Minibinder variants against a 4-vinyl reductase domain protein

The surface covered by the binder combined several helices with neighboring loops, one of them rich in proline and hydrophobic residues and another carrying a glutamate. It belonged to a 4-vinyl reductase (4VR) domain-containing protein from Myxococcota, and the sequence used may represent a single domain. All structures and binding outcomes here were predicted computationally, and none was measured.

Target sequence: MGEKNEQSGAALATFIVALADNQGIVDKILADANIESIDPETWYDYEWAVAFFYRIERELGKAALTEIGRSMIESALFPPQINSVEVLLGSLDAWFKLNARGPDVGGFTCEFEDEHAAVIENSAWGPCSLNLGVIAGACSRFGVKPLIEHAAGGCQDPGDGRPSTCVYRVSW

Starting binder sequence: GVSDDVIREAFDAVYNNGDDMTPKDVFQLVKPRVAKRDEPEVIPYIMMVFYLFDNGLFGEYPQ

Backbone model:
Amino acid sequence: MGEKNEQSGAALATFIVALADNQGIVDKILADANIESIDPETWYDYEWAVAFFYRIERELGKAALTEIGRSMIESALFPPQINSVEVLLGSLDAWFKLNARGPDVGGFTCEFEDEHAAVIENSAWGPCSLNLGVIAGACSRFGVKPLIEHAAGGCQDPGDGRPSTCVYRVSW
Amino acid sequence: GVSDDVIREAFDAVYNNGDDMTPKDVFQLVKPRVAKRDEPEVIPYIMMVFYLFDNGLFGEYPQ
């Protein structure tokens, strides 16, 4: 069996829960894929999951998707060892890779410039608006208001199929 | 949301039995006390606890 890229059902289900006011769009996307409901204990095709995220971005706009990303990580359960902005930002790649698996899913490298500044290189295939939200939520769950700068680079549009690498500079 | 008892039981299961259990085993242990709506939150938590266990990170910052 060849290796394939997959997104966890848990991540998709979390995303869908955050979209509670938008069930019509979710229902259409799932029906188009012949999926009755997302099972958080299983795995789904990564490209399909990425297209799902981009369709939601297209339907709701970037600001809404950023807020969804912020809410998802702000409210997420982490073990007590994940206890600061620094630890959480440094753990984003691990958290991502627990929810996305395969030979080519990308990731989130994080290098700290000092105790309150980091550079994050995002090579995951999903929309930047969602990822920027996740980074903002990582800060806000610890009562910290970040400054986040997005370096020039393409945020992928669903349908062109090309992942891009983005650089975020975060300070707090 | 998810009760503190579920969170503690899942953590303790990994801490005490992580060599003998998988993330799925631990989830099945707590699942009867997890509302369906909360499952997407609990499963990644368990996986992160296993990440700490597998990498020896429990000893760096004990509870």

The 63-residue binder laid its third helix across the target, from A10 and T14 to the L77 to Q81 loop and the helix bearing L98. Its first helix also met that loop, and its second faced target E41. Each candidate was compared with the baseline, meaning the best design up to that point. All edits were in the binder.

The first candidate carried F58L, at a loop position where phenylalanine only grazed target Q81. Predicted binding was much stronger, and this became the baseline. Leucine also made little contact, but binder M48, G59 and Y61 now reached target I82, Q81 and P80, respectively, while contacts with target T14 and F78 were lost elsewhere. The smaller side chain may have let the binder's tail settle against the target loop.

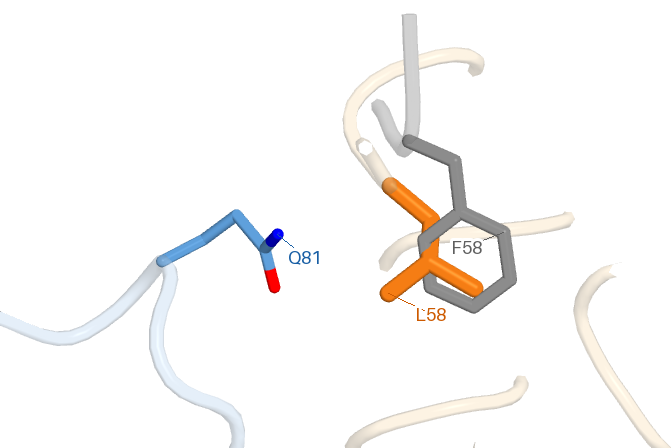
F58L beside target Q81, with the old side chain in gray, the new one in orange and the target in blue. In every panel, a dashed line is a polar contact in that particular model; the text goes by what most predictions agree on, which may be fewer bonds.

I7Y replaced a first-helix isoleucine that rested on target L77. Computed binding went down sharply, and the edit was dropped. Tyrosine still touched that leucine, but binder V2 and E41 no longer did, suggesting that the ring crowded its neighbors.

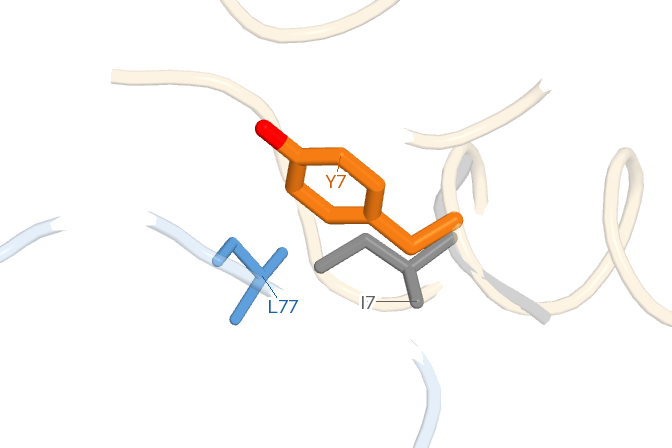
I7Y next to target L77.

F11A and F27W were tried together. Binder F11, in the first helix, had lain against target P80, and binder F27, in the second, against target E41. The pair was predicted to bind far worse and was set aside. Tryptophan added a hydrogen bond to the glutamate, but alanine had no lasting contact, and binder P62 also left target P80. Uncovering that proline was a plausible cost, though neither edit was tested alone.

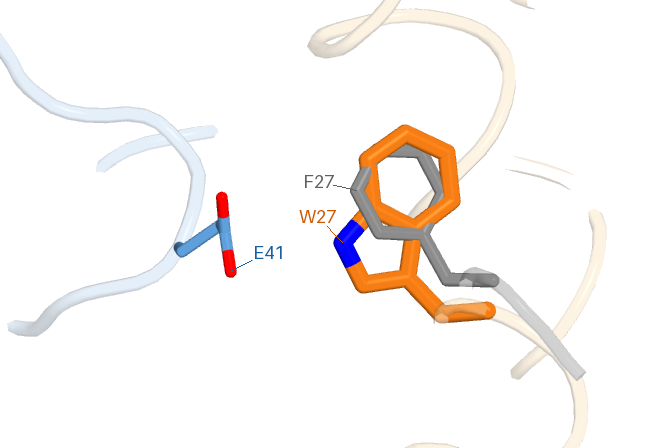
F27W with target E41.

The next candidate combined F11Y, at the ring covering target P80, with P40G, at a third-helix proline touching target A13 and P40. It was predicted to bind better, and both edits entered the baseline. Tyrosine kept the proline contact and added a hydrogen bond to target Q81, while the glycine backbone formed one with target T14. Either bond could have contributed.

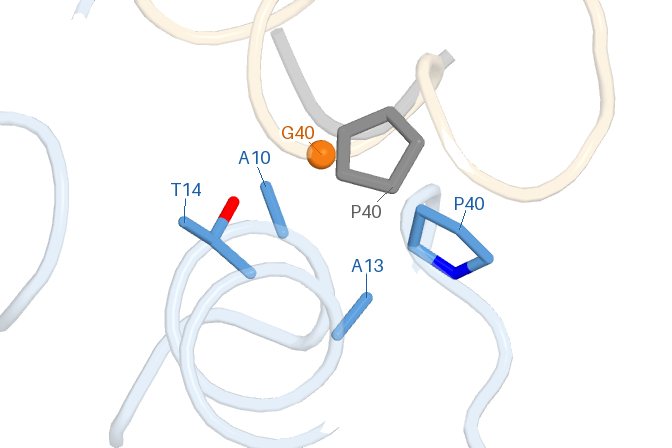
Binder P40G among target A10, A13, T14 and P40.

V49K and Y51M changed third-helix residues that sat against target P79 and A94, respectively. Together they were computed to be highly unfavorable, and neither was kept. The binder could not be placed reliably, so its new contacts were unknown. Burying a lysine charge against proline may have been costly, as may removing the tyrosine ring.

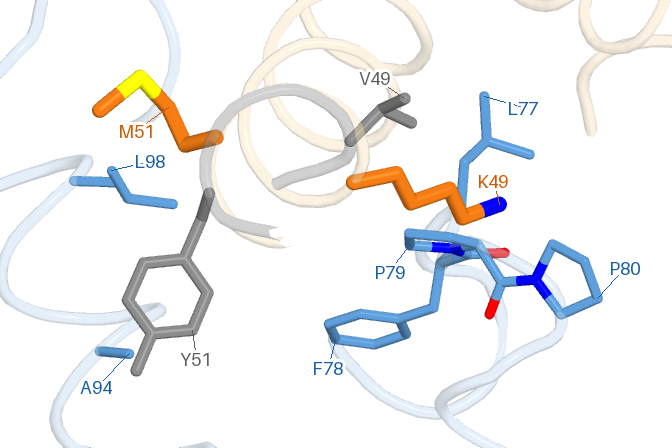
V49K and Y51M overlaid on the baseline pose, near target P79, A94 and L98.

M48L altered the middle of the third helix, where methionine lay among target P79, W95 and L98. Predicted binding was much weaker, so methionine stayed. No dependable arrangement of the complex emerged. With the neighbors it had in this baseline, branched leucine perhaps fitted less readily than a flexible methionine.

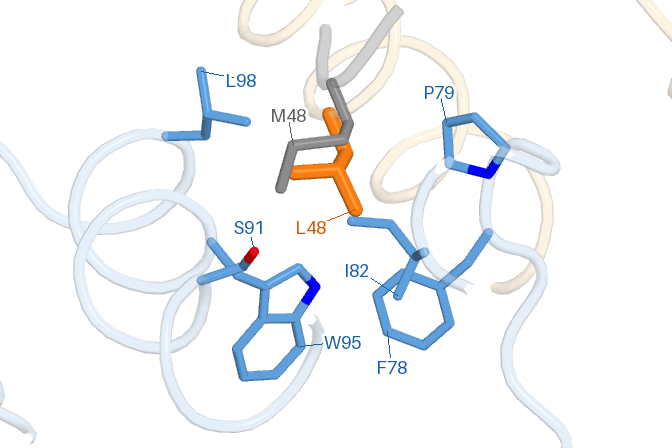
M48L amid target F78, P79, I82, W95 and L98.

E41N and Y45M came together in the third helix, where binder E41 had touched target L77 and binder Y45 had spanned target L77, F78 and P79. Computed binding hardly moved, and the baseline stood. Asparagine kept the leucine contact and hydrogen-bonded to the backbone of target S75, but methionine missed target P79, and binder G40 lost its bond to target T14. Gains and losses may have cancelled.

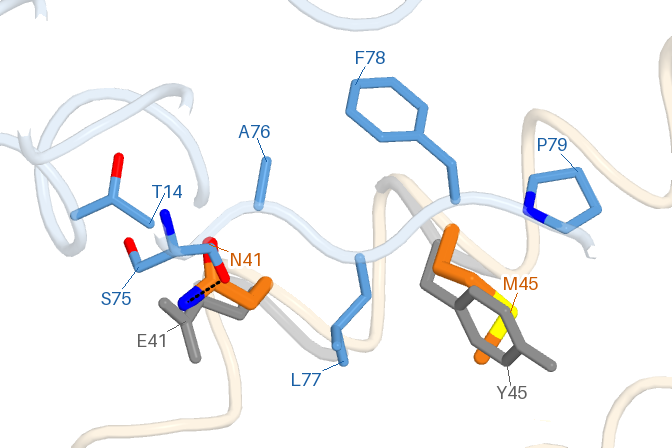
E41N and Y45M along target S75 to P79.

M47L exchanged a third-helix methionine that leaned on target L98. The candidate was predicted to bind about as well and was not adopted. Leucine made the same contact, which either aliphatic side chain seemed able to supply.

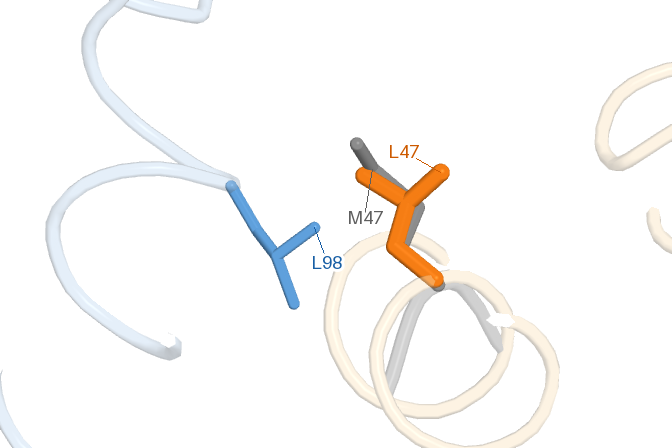
M47L against target L98.

K36M and E39Y lay early in the third helix. Binder K36 had no consistent partner, while binder E39 touched target P40 and sat near the like charge of target E41. Predicted binding was essentially unchanged, and both edits were left out. Methionine found no partner either, and tyrosine kept the proline contact. Removing the acid brought no evident benefit in this pair, so the repulsion was possibly minor.

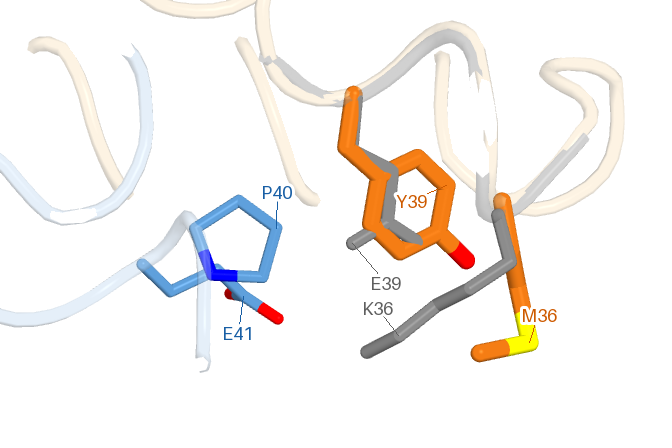
K36M and E39Y, shown with target P40 and E41.

L58I returned to the loop residue that brushed target Q81. The edit was computed to be neutral, and leucine remained. Isoleucine made equally slight contact, consistent with a peripheral site where branching mattered little.

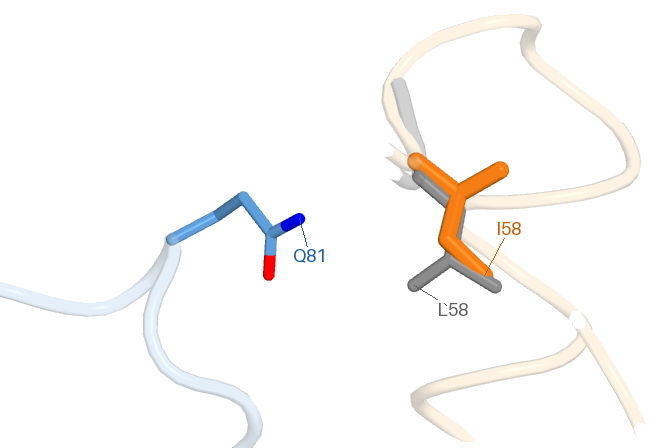
L58I near target Q81.

V2Q was paired with Y51I. The valine, in the binder's opening loop, had contacted target L77, and the tyrosine target A94. The pair was predicted to destabilize the complex greatly and was discarded. Glutamine stayed on target L77, while isoleucine met target L98 instead of A94. A polar group against leucine or the missing ring could have been responsible, and their effects could not be separated.

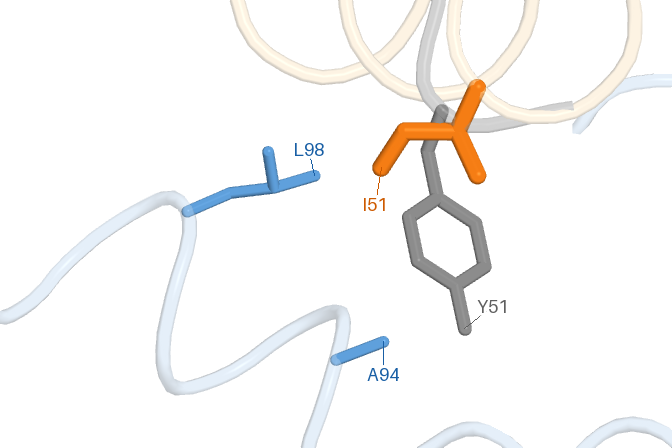
Y51I with target A94 and L98.

M48F put an aromatic ring where methionine met target P79, W95 and L98. Computed binding went down steeply, leaving the baseline as it was. The binder's position was too uncertain to assign contacts. A rigid ring was probably hard to accommodate there, despite its suitable hydrophobicity.

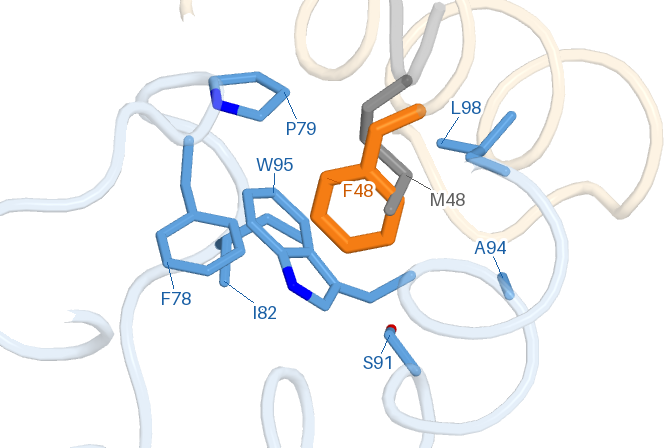
M48F surrounded by target F78, P79, W95 and L98.

F27R placed a positive charge at the second-helix site where phenylalanine lay against target E41. Predicted binding was weaker, and the edit was not retained. Arginine formed a salt bridge with that glutamate, but binder Q28 lost its hydrogen bond to it. Since binder K31 already offered a countercharge, arginine may have mainly competed with existing partners while giving up the ring's packing.

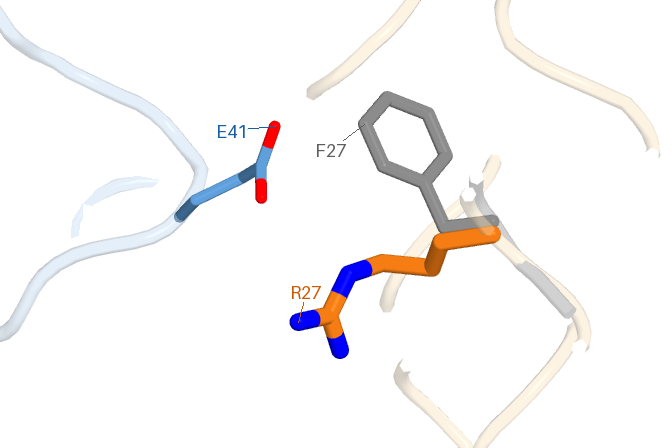
F27R facing target E41.

E41R and M47W enlarged two third-helix residues, which had touched target L77 and L98, respectively. They were predicted to stabilize the complex, and both joined the baseline. Arginine stayed on target L77 and hydrogen-bonded to the backbone of target S75. Tryptophan spread across target S8, W43, L98 and N99, while binder M48 traded target W95 for I82. Wider coverage and the added bond both seemed likely to help, in unknown shares.

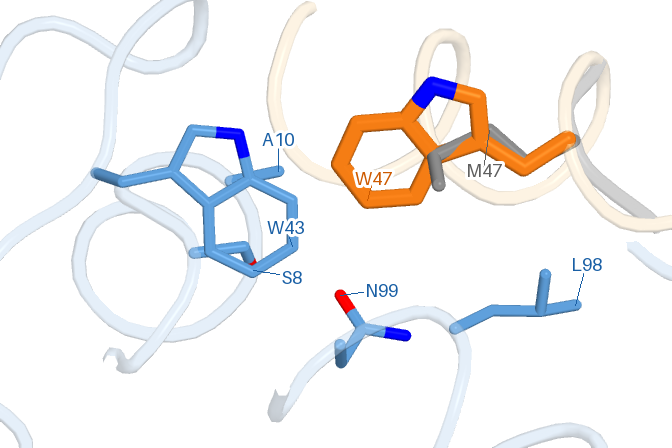
M47W among target S8, A10, W43, L98 and N99.

R41A trimmed the arginine that engaged target S75 and L77. This candidate was predicted to bind much worse, so arginine was kept. Alanine lost the hydrogen bond and scarcely reached the leucine. As a single edit, it supported a need for enough length to cover target L77, probably aided by a polar tip.

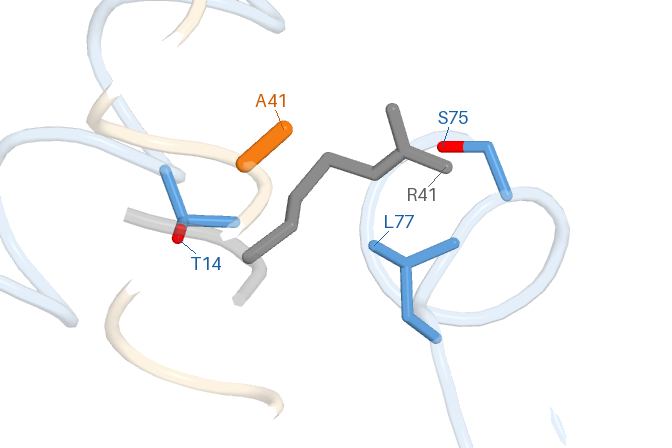
R41A with target T14, S75 and L77.

M48L was tried again, now alongside binder R41 and W47, with the methionine contacting target P79, I82 and L98. Computed binding stayed about level, and the baseline was unchanged. Leucine nestled against target F78, P79 and L98. The contrast with its earlier large loss suggested that the new neighbors either shifted the local fit or held the helix well enough to tolerate it.

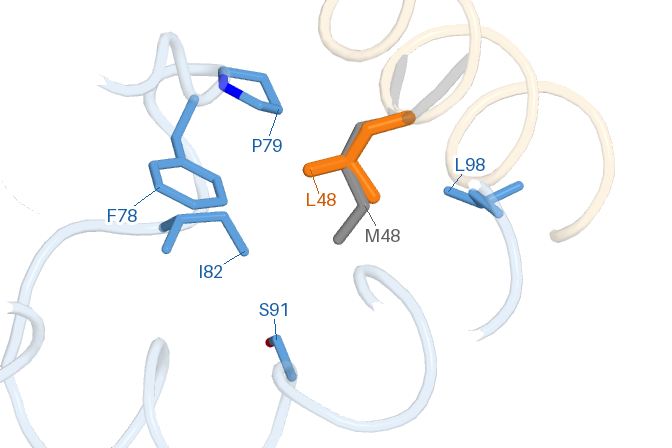
M48L beside target F78, P79, I82, S91 and L98.

L52Y replaced a leucine late in the third helix that touched target P79 and Q81. Predicted binding was similar, and the edit was not carried forward. Tyrosine retained only the glutamine contact, perhaps at little cost because other binder residues covered the proline.

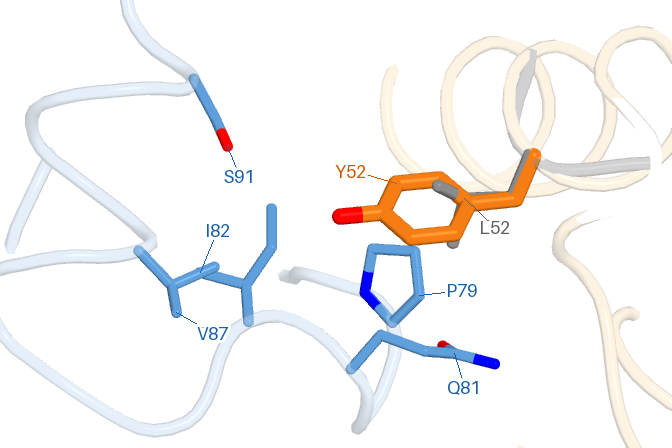
L52Y near target P79, Q81 and I82.

Y45I and W47F reduced two aromatic residues, the first lying across target L77, F78 and P79, the second across target S8, W43, L98 and N99. The combination was computed to be very unfavorable and was rejected. Isoleucine preserved the tyrosine's partners, but phenylalanine held only target L98, and binder P44, V49 and Y51 also lost contacts. The shrunken footprint at binder position 47 was a plausible cause, although Y45I could have contributed.

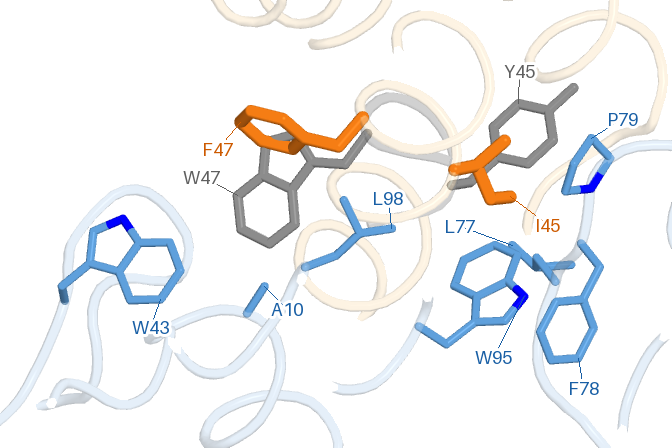
Y45I and W47F with target W43, L77, F78, P79 and L98.

P44Q and W47Q introduced glutamines where the third-helix proline met target A10 and N99 and the tryptophan covered target S8, W43, L98 and N99. The candidate was predicted to bind about equally well, and the baseline held. Binder Q44 kept the proline's partners and hydrogen-bonded to target T14. Binder Q47 lay on target L98 and bonded to its backbone and to target N99. These polar contacts may have compensated for the lost ring.

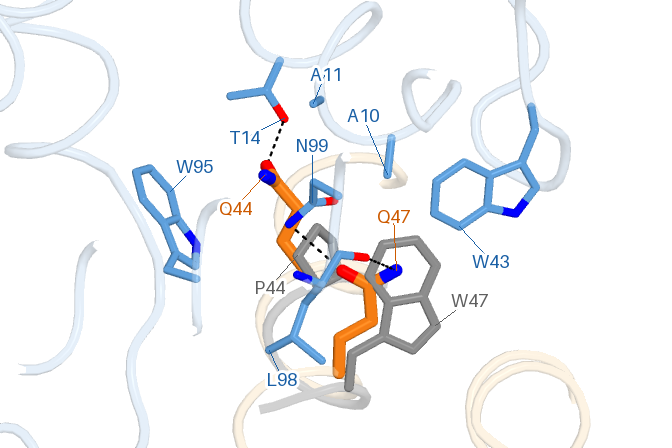
P44Q and W47Q among target A10, T14, W43, L98 and N99.

The best design overall carried F11Y, P40G, E41R, M47W and F58L. Its predicted binding was much stronger than that of the start, and its interface was modelled with confidence.

Final binder sequence: GVSDDVIREAYDAVYNNGDDMTPKDVFQLVKPRVAKRDEGRVIPYIWMVFYLFDNGLLGEYPQ

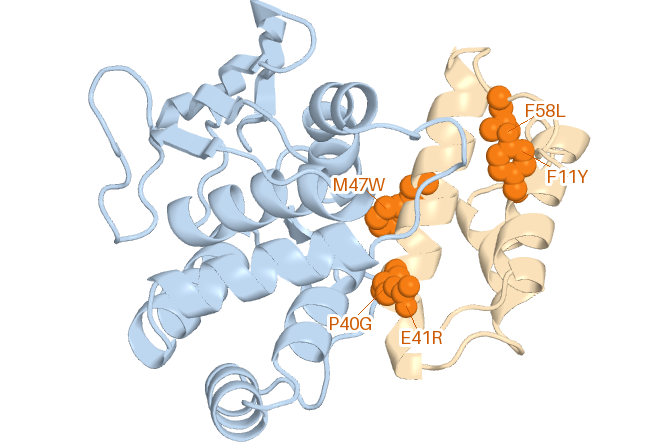
The final complex, with the target in pale blue, the binder in pale orange and side chains that differ from the start as orange spheres.

Taken together, the predictions favored a largely hydrophobic third helix with hydrogen bonds around its edges. Along the target's S75 to I82 loop, they favored a long hydrogen-bond donor at binder position 41, an aromatic ring at 11, and nonpolar packing from 45 and 49. Methionine was the safest choice at binder position 48, where leucine was tolerated only alongside R41 and W47. Near target L98 and N99, binder position 47 did best as a broad tryptophan, or as a glutamine paired with Q44. Leucine or isoleucine suited binder position 58, and glycine at 40, introduced with Y11, offered a backbone bond to target T14. Target E41 was well served by binder F27, Q28 and K31.

The predictions argued against large rings at binder positions 7 and 48, arginine at 27 and alanine at 41. They also disfavored F11A with F27W, V49K with Y51M, V2Q with Y51I, and Y45I with W47F. Those edits were judged only as pairs, but each pair removed an aromatic ring from a position that touched the target.